# Replacing side chains in a minibinder for a bacterial acyltransferase

Our target is a bacterial acyltransferase.

Target sequence: MAYRTLLTTNANPNAPYNLLSKVYPPKHKDIWIGSNVWIGAGVIVLPGCRIGNNCVVAAGSVVCRDIPDNVMVAGVPAKIKKQIEL

Starting binder: GPPPPEYTVLNVFEVEHEGRTYLAALAREDREPEYYEWAAARDPYGVKQVYGRVDTTDVEEIARLIREALAQ

Backbone model:
Amino acid sequence: MAYRTLLTTNANPNAPYNLLSKVYPPKHKDIWIGSNVWIGAGVIVLPGCRIGNNCVVAAGSVVCRDIPDNVMVAGVPAKIKKQIEL
Amino acid sequence: GPPPPEYTVLNVFEVEHEGRTYLAALAREDREPEYYEWAAARDPYGVKQVYGRVDTTDVEEIARLIREALAQ
Repeated sequence: MAYRTLLTTNANPNAPYNLLSKVYPPKHKDIWIGSNVWIGAGVIVLPGCRIGNNCVVAAGSVVCRDIPDNVMVAGVPAKIKKQIEL
Repeated sequence: GPPPPEYTVLNVFEVEHEGRTYLAALAREDREPEYYEWAAARDPYGVKQVYGRVDTTDVEEIARLIREALAQ
């Protein structure tokens, strides 16, 4: 089973992927980034994650879950390091 | 609606494509452990990314998939 977006079958699903069906892309594929967000070099945001407003994401971080508004995050996985005051 | 995804990072590695180095991550969504997700940043700040899903952790095979995605 090919695990690229254009190949598969069965797999599914499934499948693995099965995959997963390519006809119905997972809703986790989009990234949403709020307003006034500073992103350092070498940052990766994993599919489906949202970054809130007024955030700083330090260089080299991997965002592995939703990030609330008004925080600075860093690391792999990215974790909240401080609250940002407006 | 479904809860937001959460991931465990399995690997972070570099992929070379057309003379540029791209940073990539391989992760598993905690609630969907049968597959692995990869992401690679198209630009230095990670805002534009390519994604894929695999059932292997073979970094060389995943790097080839990433290069194909970057070529599109």

Every structure and binding effect we discuss is predicted by computer, and none is measured at the bench.

## 1. E37D

We begin with E37D, which scores far below the starting design, our first incumbent. The binder's E37, in strand 3, only grazes target P47, yet shortening it leaves no reliable predicted complex. So faint a contact doesn't explain the drop.

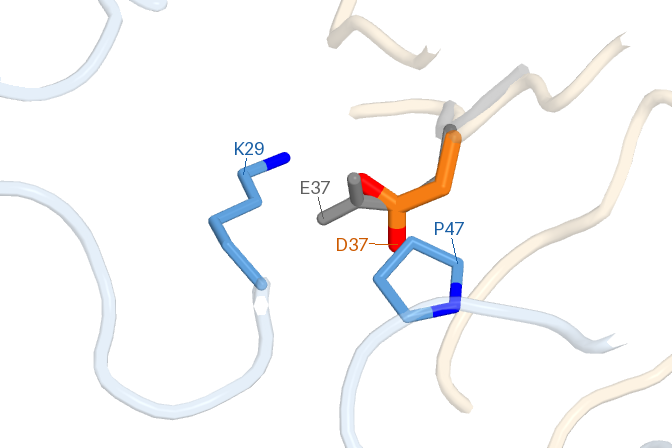
E37D overlaid on the incumbent's pose near target K29 and P47, with the old side chain gray, the new one orange and target residues blue. The close-ups each come from a single predicted structure, whose polar contacts are dashed; the text follows the consensus of the predictions, so the two can differ.

## 2. E6L

E6L underperforms in silico. The binder's loop residue E6 forms a salt bridge with target R65. Leucine instead touches target C49 and hydrogen-bonds to C64, backbone to backbone, while the binder moves off target D66, G48 and I44. Losing the charge pair is a plausible cause.

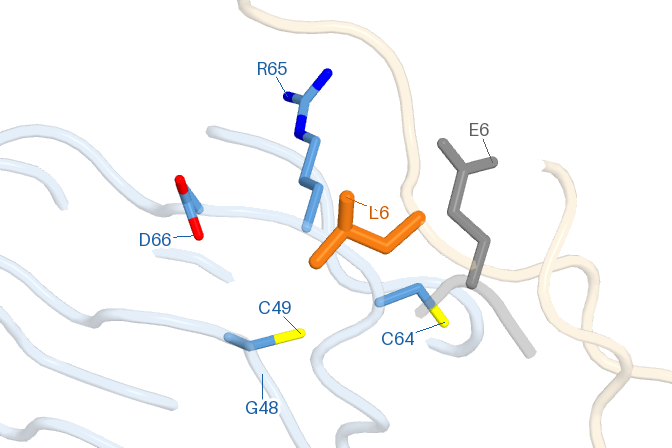
E6L beside target C49, C64 and R65.

## 3. A24G and R53S

Together, A24G and R53S rank level with the incumbent. In strand 2, alanine and glycine alike just brush target I44. In strand 4, serine gives up arginine's marginal contact with target L19 and L20. Neither original side chain seems essential here.

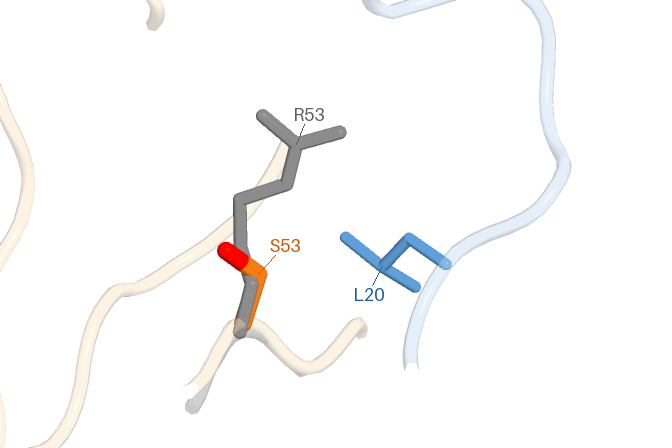
R53S near target L20, with the old binder overlaid on the new pose.

## 4. A41P

A41P leaves the ranking about unchanged. Alanine in strand 3 hardly reaches target V43, whereas proline rests against target G42 and I44, which the binder's L23 now leaves. New salt bridges to target K27 come with the binder's R31 nearing the like-charged target K29. Gains and losses may cancel.

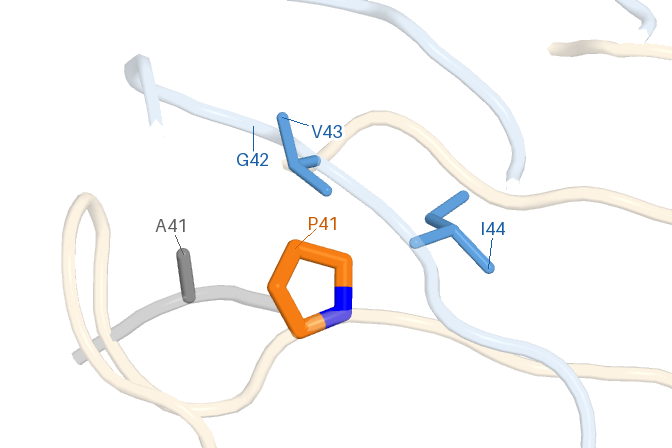
A41P with target G42, V43 and I44.

## 5. E32D

E32D ranks far lower, and the complex can't be modelled with confidence. The binder's E32 sits in a loop without any lasting hold on the target, so the contacts offer no explanation.

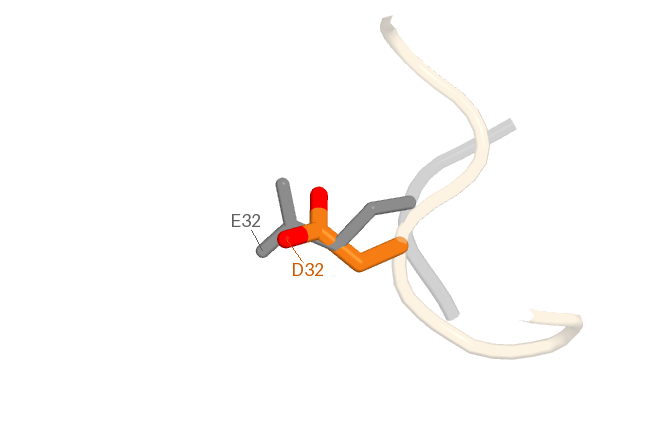
E32D overlaid on the incumbent's pose, with no target residue close enough to draw.

## 6. P44R

With P44R, the candidate ties the incumbent. The binder's loop loses its backbone hydrogen bond to target G42, and arginine only skims that region. In the altered pose, new salt bridges from the binder's E29 and E32 to target K29 and K27 may compensate.

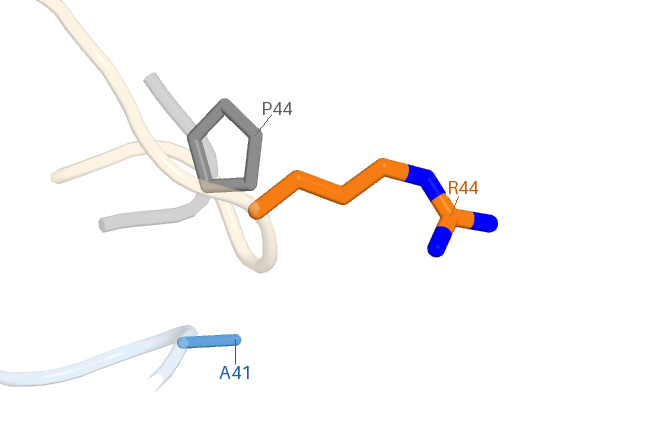
P44R near target A41, with the old binder overlaid on the new pose.

## 7. L23Q and A41P

The pair L23Q and A41P outperforms the incumbent in silico. In strand 2, leucine lay against target G42 and I44; glutamine touches them and G60 only lightly. P41 takes over that surface, and the binder's V47 gains target I39.

Since A41P alone was neutral, glutamine appears to make the difference, at least alongside proline. Perhaps a polar side chain suits the spot once proline covers it. We carry both forward in the new incumbent.

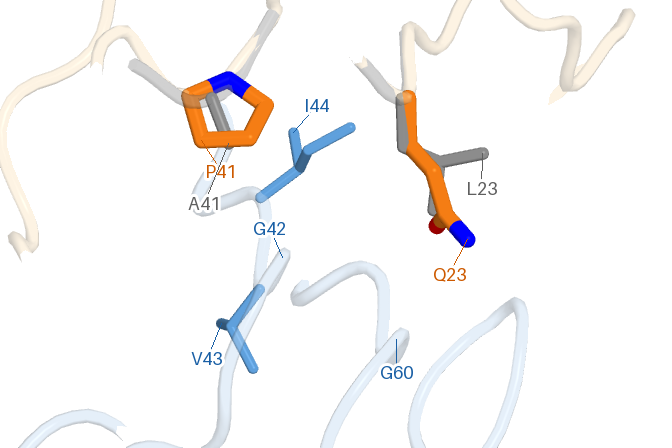
L23Q and A41P near target G42, I44 and G60, with the old binder overlaid on the new pose.

## 8. E6Q and A25W

Combining E6Q with A25W scores far lower, with no dependable pose. Glutamine removes the charge that paired with target R65. Tryptophan needs much more room than A25, which fits against target I44 and V62 from strand 2. Either replacement could be responsible.

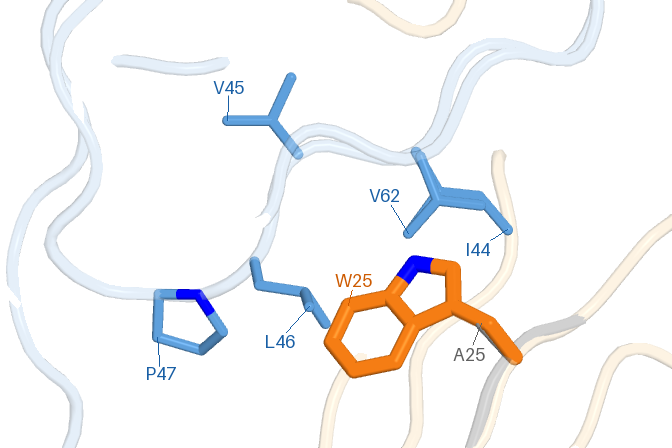
A25W overlaid on the incumbent's pose, with target I44, L46 and V62.

## 9. E29Y and P44W

This candidate, E29Y with P44W, underperforms heavily in silico. Tyrosine in strand 2 loses the salt bridge to target K29. Tryptophan reaches target Y3 and R4, whereas proline lay loosely by A41 and G42. The binder also slips off target D66, G42 and I39. We can't divide the blame between the replacements.

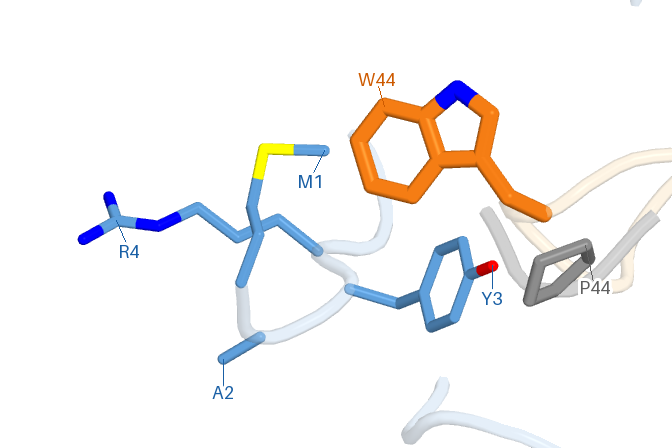
P44W beside target Y3 and R4.

## 10. A40K and Y51F

A40K plus Y51F ranks far below the incumbent and yields no trustworthy complex. Lysine puts a long, charged chain in strand 3, where alanine just reached the hydrophobic target I44. In strand 4, Y51 leans on target P47 and hydrogen-bonds to the backbone of V45; phenylalanine keeps the ring but lacks the hydroxyl. Both changes are suspects.

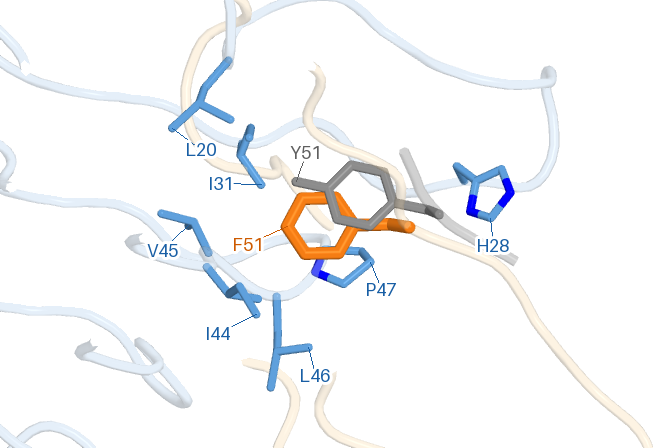
Y51F overlaid on the incumbent's pose, with target V45, L46 and P47.

## 11. E6L and V9L

Pairing E6L with V9L scores below the incumbent. In strand 1, the larger L9 extends valine's contact with target V76 to V62, C64 and P77. But the salt bridge to target R65 is gone again, and the binder's A25 leaves target V62. E6L already ranked lower alone, so we can't judge V9L separately.

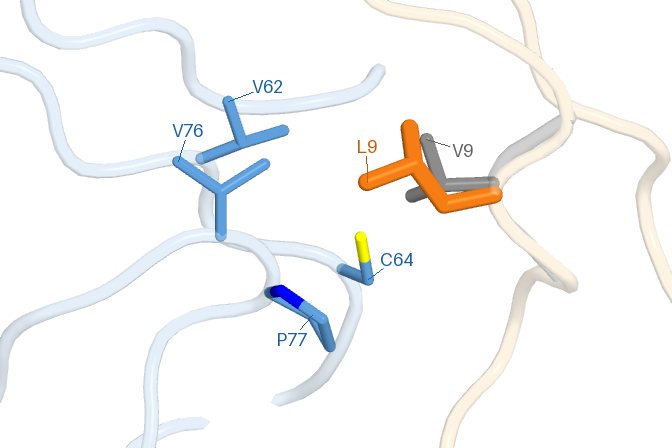
V9L with target V62, C64, V76 and P77, the old binder overlaid on the new pose.

## 12. Y7P

Y7P ranks far lower, with no convincing placement of the binder. In strand 1, Y7 nestles among target L46, P47, C49 and C64, and hydrogen-bonds to the backbones of P47 and C64. Proline lacks both the aromatic ring and a backbone NH, so it probably undoes this anchor.

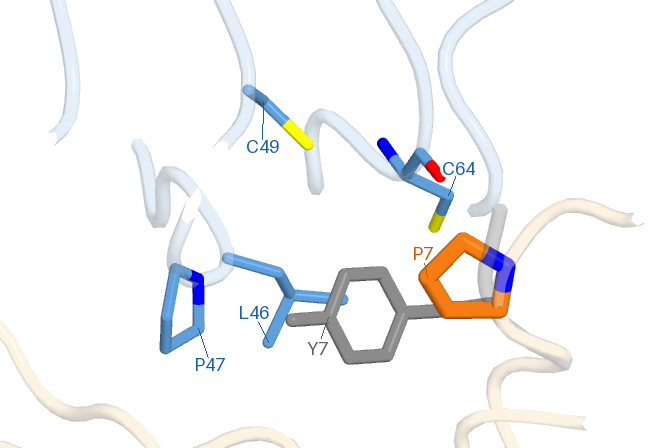
Y7P overlaid on the incumbent's pose, with target L46, P47, C49 and C64.

## 13. V47F

V47F scores on a par with the incumbent. Valine in this binder loop touches target T5 and I39; phenylalanine keeps I39 and trades T5 for Y3. Either hydrophobic side chain seems to serve, and we keep valine.

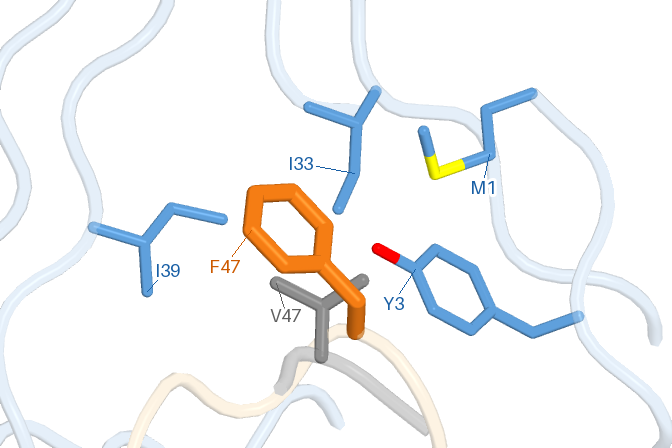
V47F near target Y3, I33 and I39, with the old binder overlaid on the new pose.

## 14. E32D

Now we apply E32D to the binder carrying Q23 and P41, and it ranks higher. Glutamate had no stable partner, but in the adjusted pose aspartate forms a salt bridge with target K27, a likely source of the gain. This candidate becomes the incumbent.

Recall that the same replacement ranked far lower in the starting design. Its predicted effect depends on the rest of the binder.

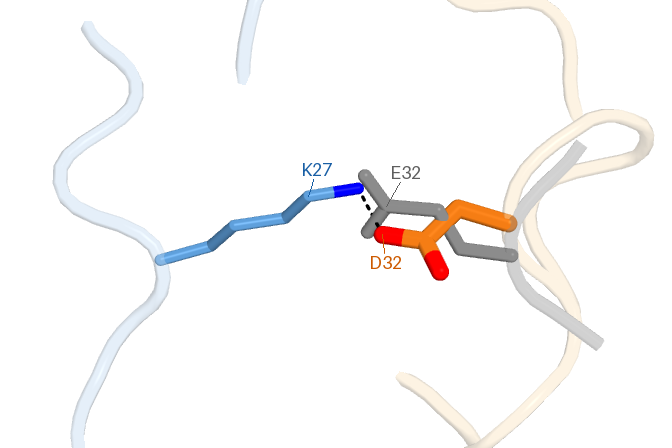
E32D beside target K27, with the old binder overlaid on the new pose.

## 15. Y35L and V54I

Y35L with V54I makes no real difference to the ranking. Leucine in the binder's loop preserves tyrosine's contact with target Y24, which isoleucine in strand 4 only brushes, as valine did. Position 35 may simply need a nonpolar surface.

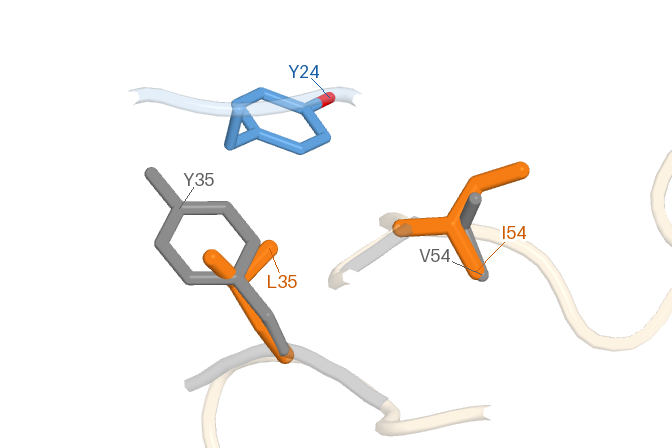
Y35L and V54I near target Y24, with the old binder overlaid on the new pose.

## 16. Y7T

Y7T scores far below the incumbent, and no credible complex emerges. Threonine has a backbone NH and a hydroxyl, but is too short to span target L46, P47, C49 and C64. Taken with Y7P, this suggests that the large ring matters.

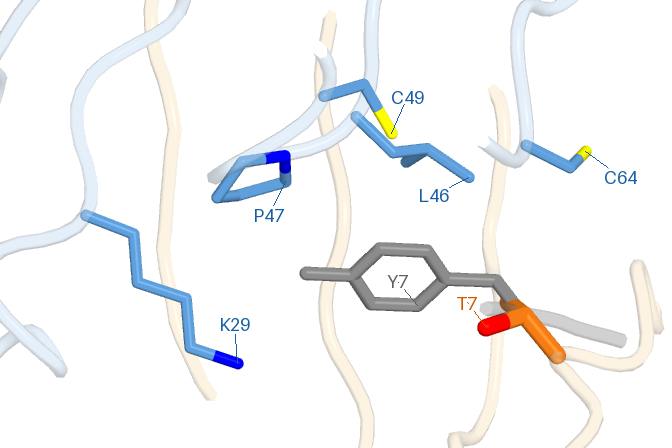
Y7T overlaid on the incumbent's pose, with target L46, P47, C49 and C64.

## 17. V54M

V54M underperforms in silico. Methionine, like valine, scarcely meets target Y24, but the binder moves: V47 loses target I39, Y51 loses target L46, and Q49 loses its hydrogen bond to target V43. Isoleucine was tolerated alongside Y35L, so strand 4 may prefer a β-branched residue here.

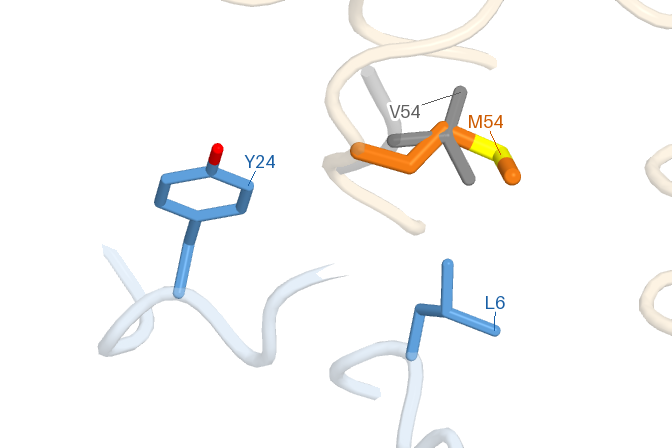
V54M near target L6 and Y24, with the old binder overlaid on the new pose.

## What the predictions favor

The best design is candidate 14, carrying L23Q, A41P and E32D. It ranks far above the start, and its interface is predicted with confidence.

Final binder: GPPPPEYTVLNVFEVEHEGRTYQAALAREDRDPEYYEWAAPRDPYGVKQVYGRVDTTDVEEIARLIREALAQ

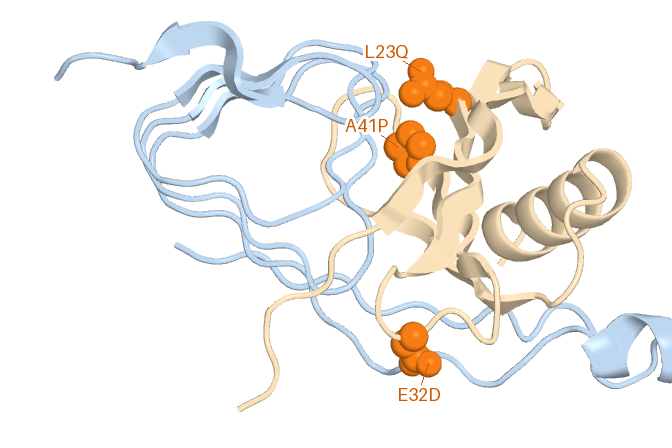
The final complex, with the target pale blue, the binder pale orange and the changed side chains as orange spheres.

So what does this target want? The predictions favor tyrosine at binder position 7, against target L46, P47, C49 and C64, and glutamate at position 6, facing target R65. They also favor acidic residues toward target K27 and K29, supplied by E29 and, in this background, D32.

Around target I44, they favor the binder's P41 together with Q23, which in the final model hydrogen-bonds to the backbone of target G60. The binder's small A25 fits beside them, while Q49 and Y51 hydrogen-bond to the backbone of target V45, though none of those three is tested alone. Hydrophobic side chains suit positions 35 and 47, against target Y24 and I39.

The predictions argue against shrinking Y7, removing the charge at position 6, V54M and, on the starting design, E37D. Bulk at positions 25 and 40, Y51F, E29Y and P44W also call for caution, though we see each only as half of a pair.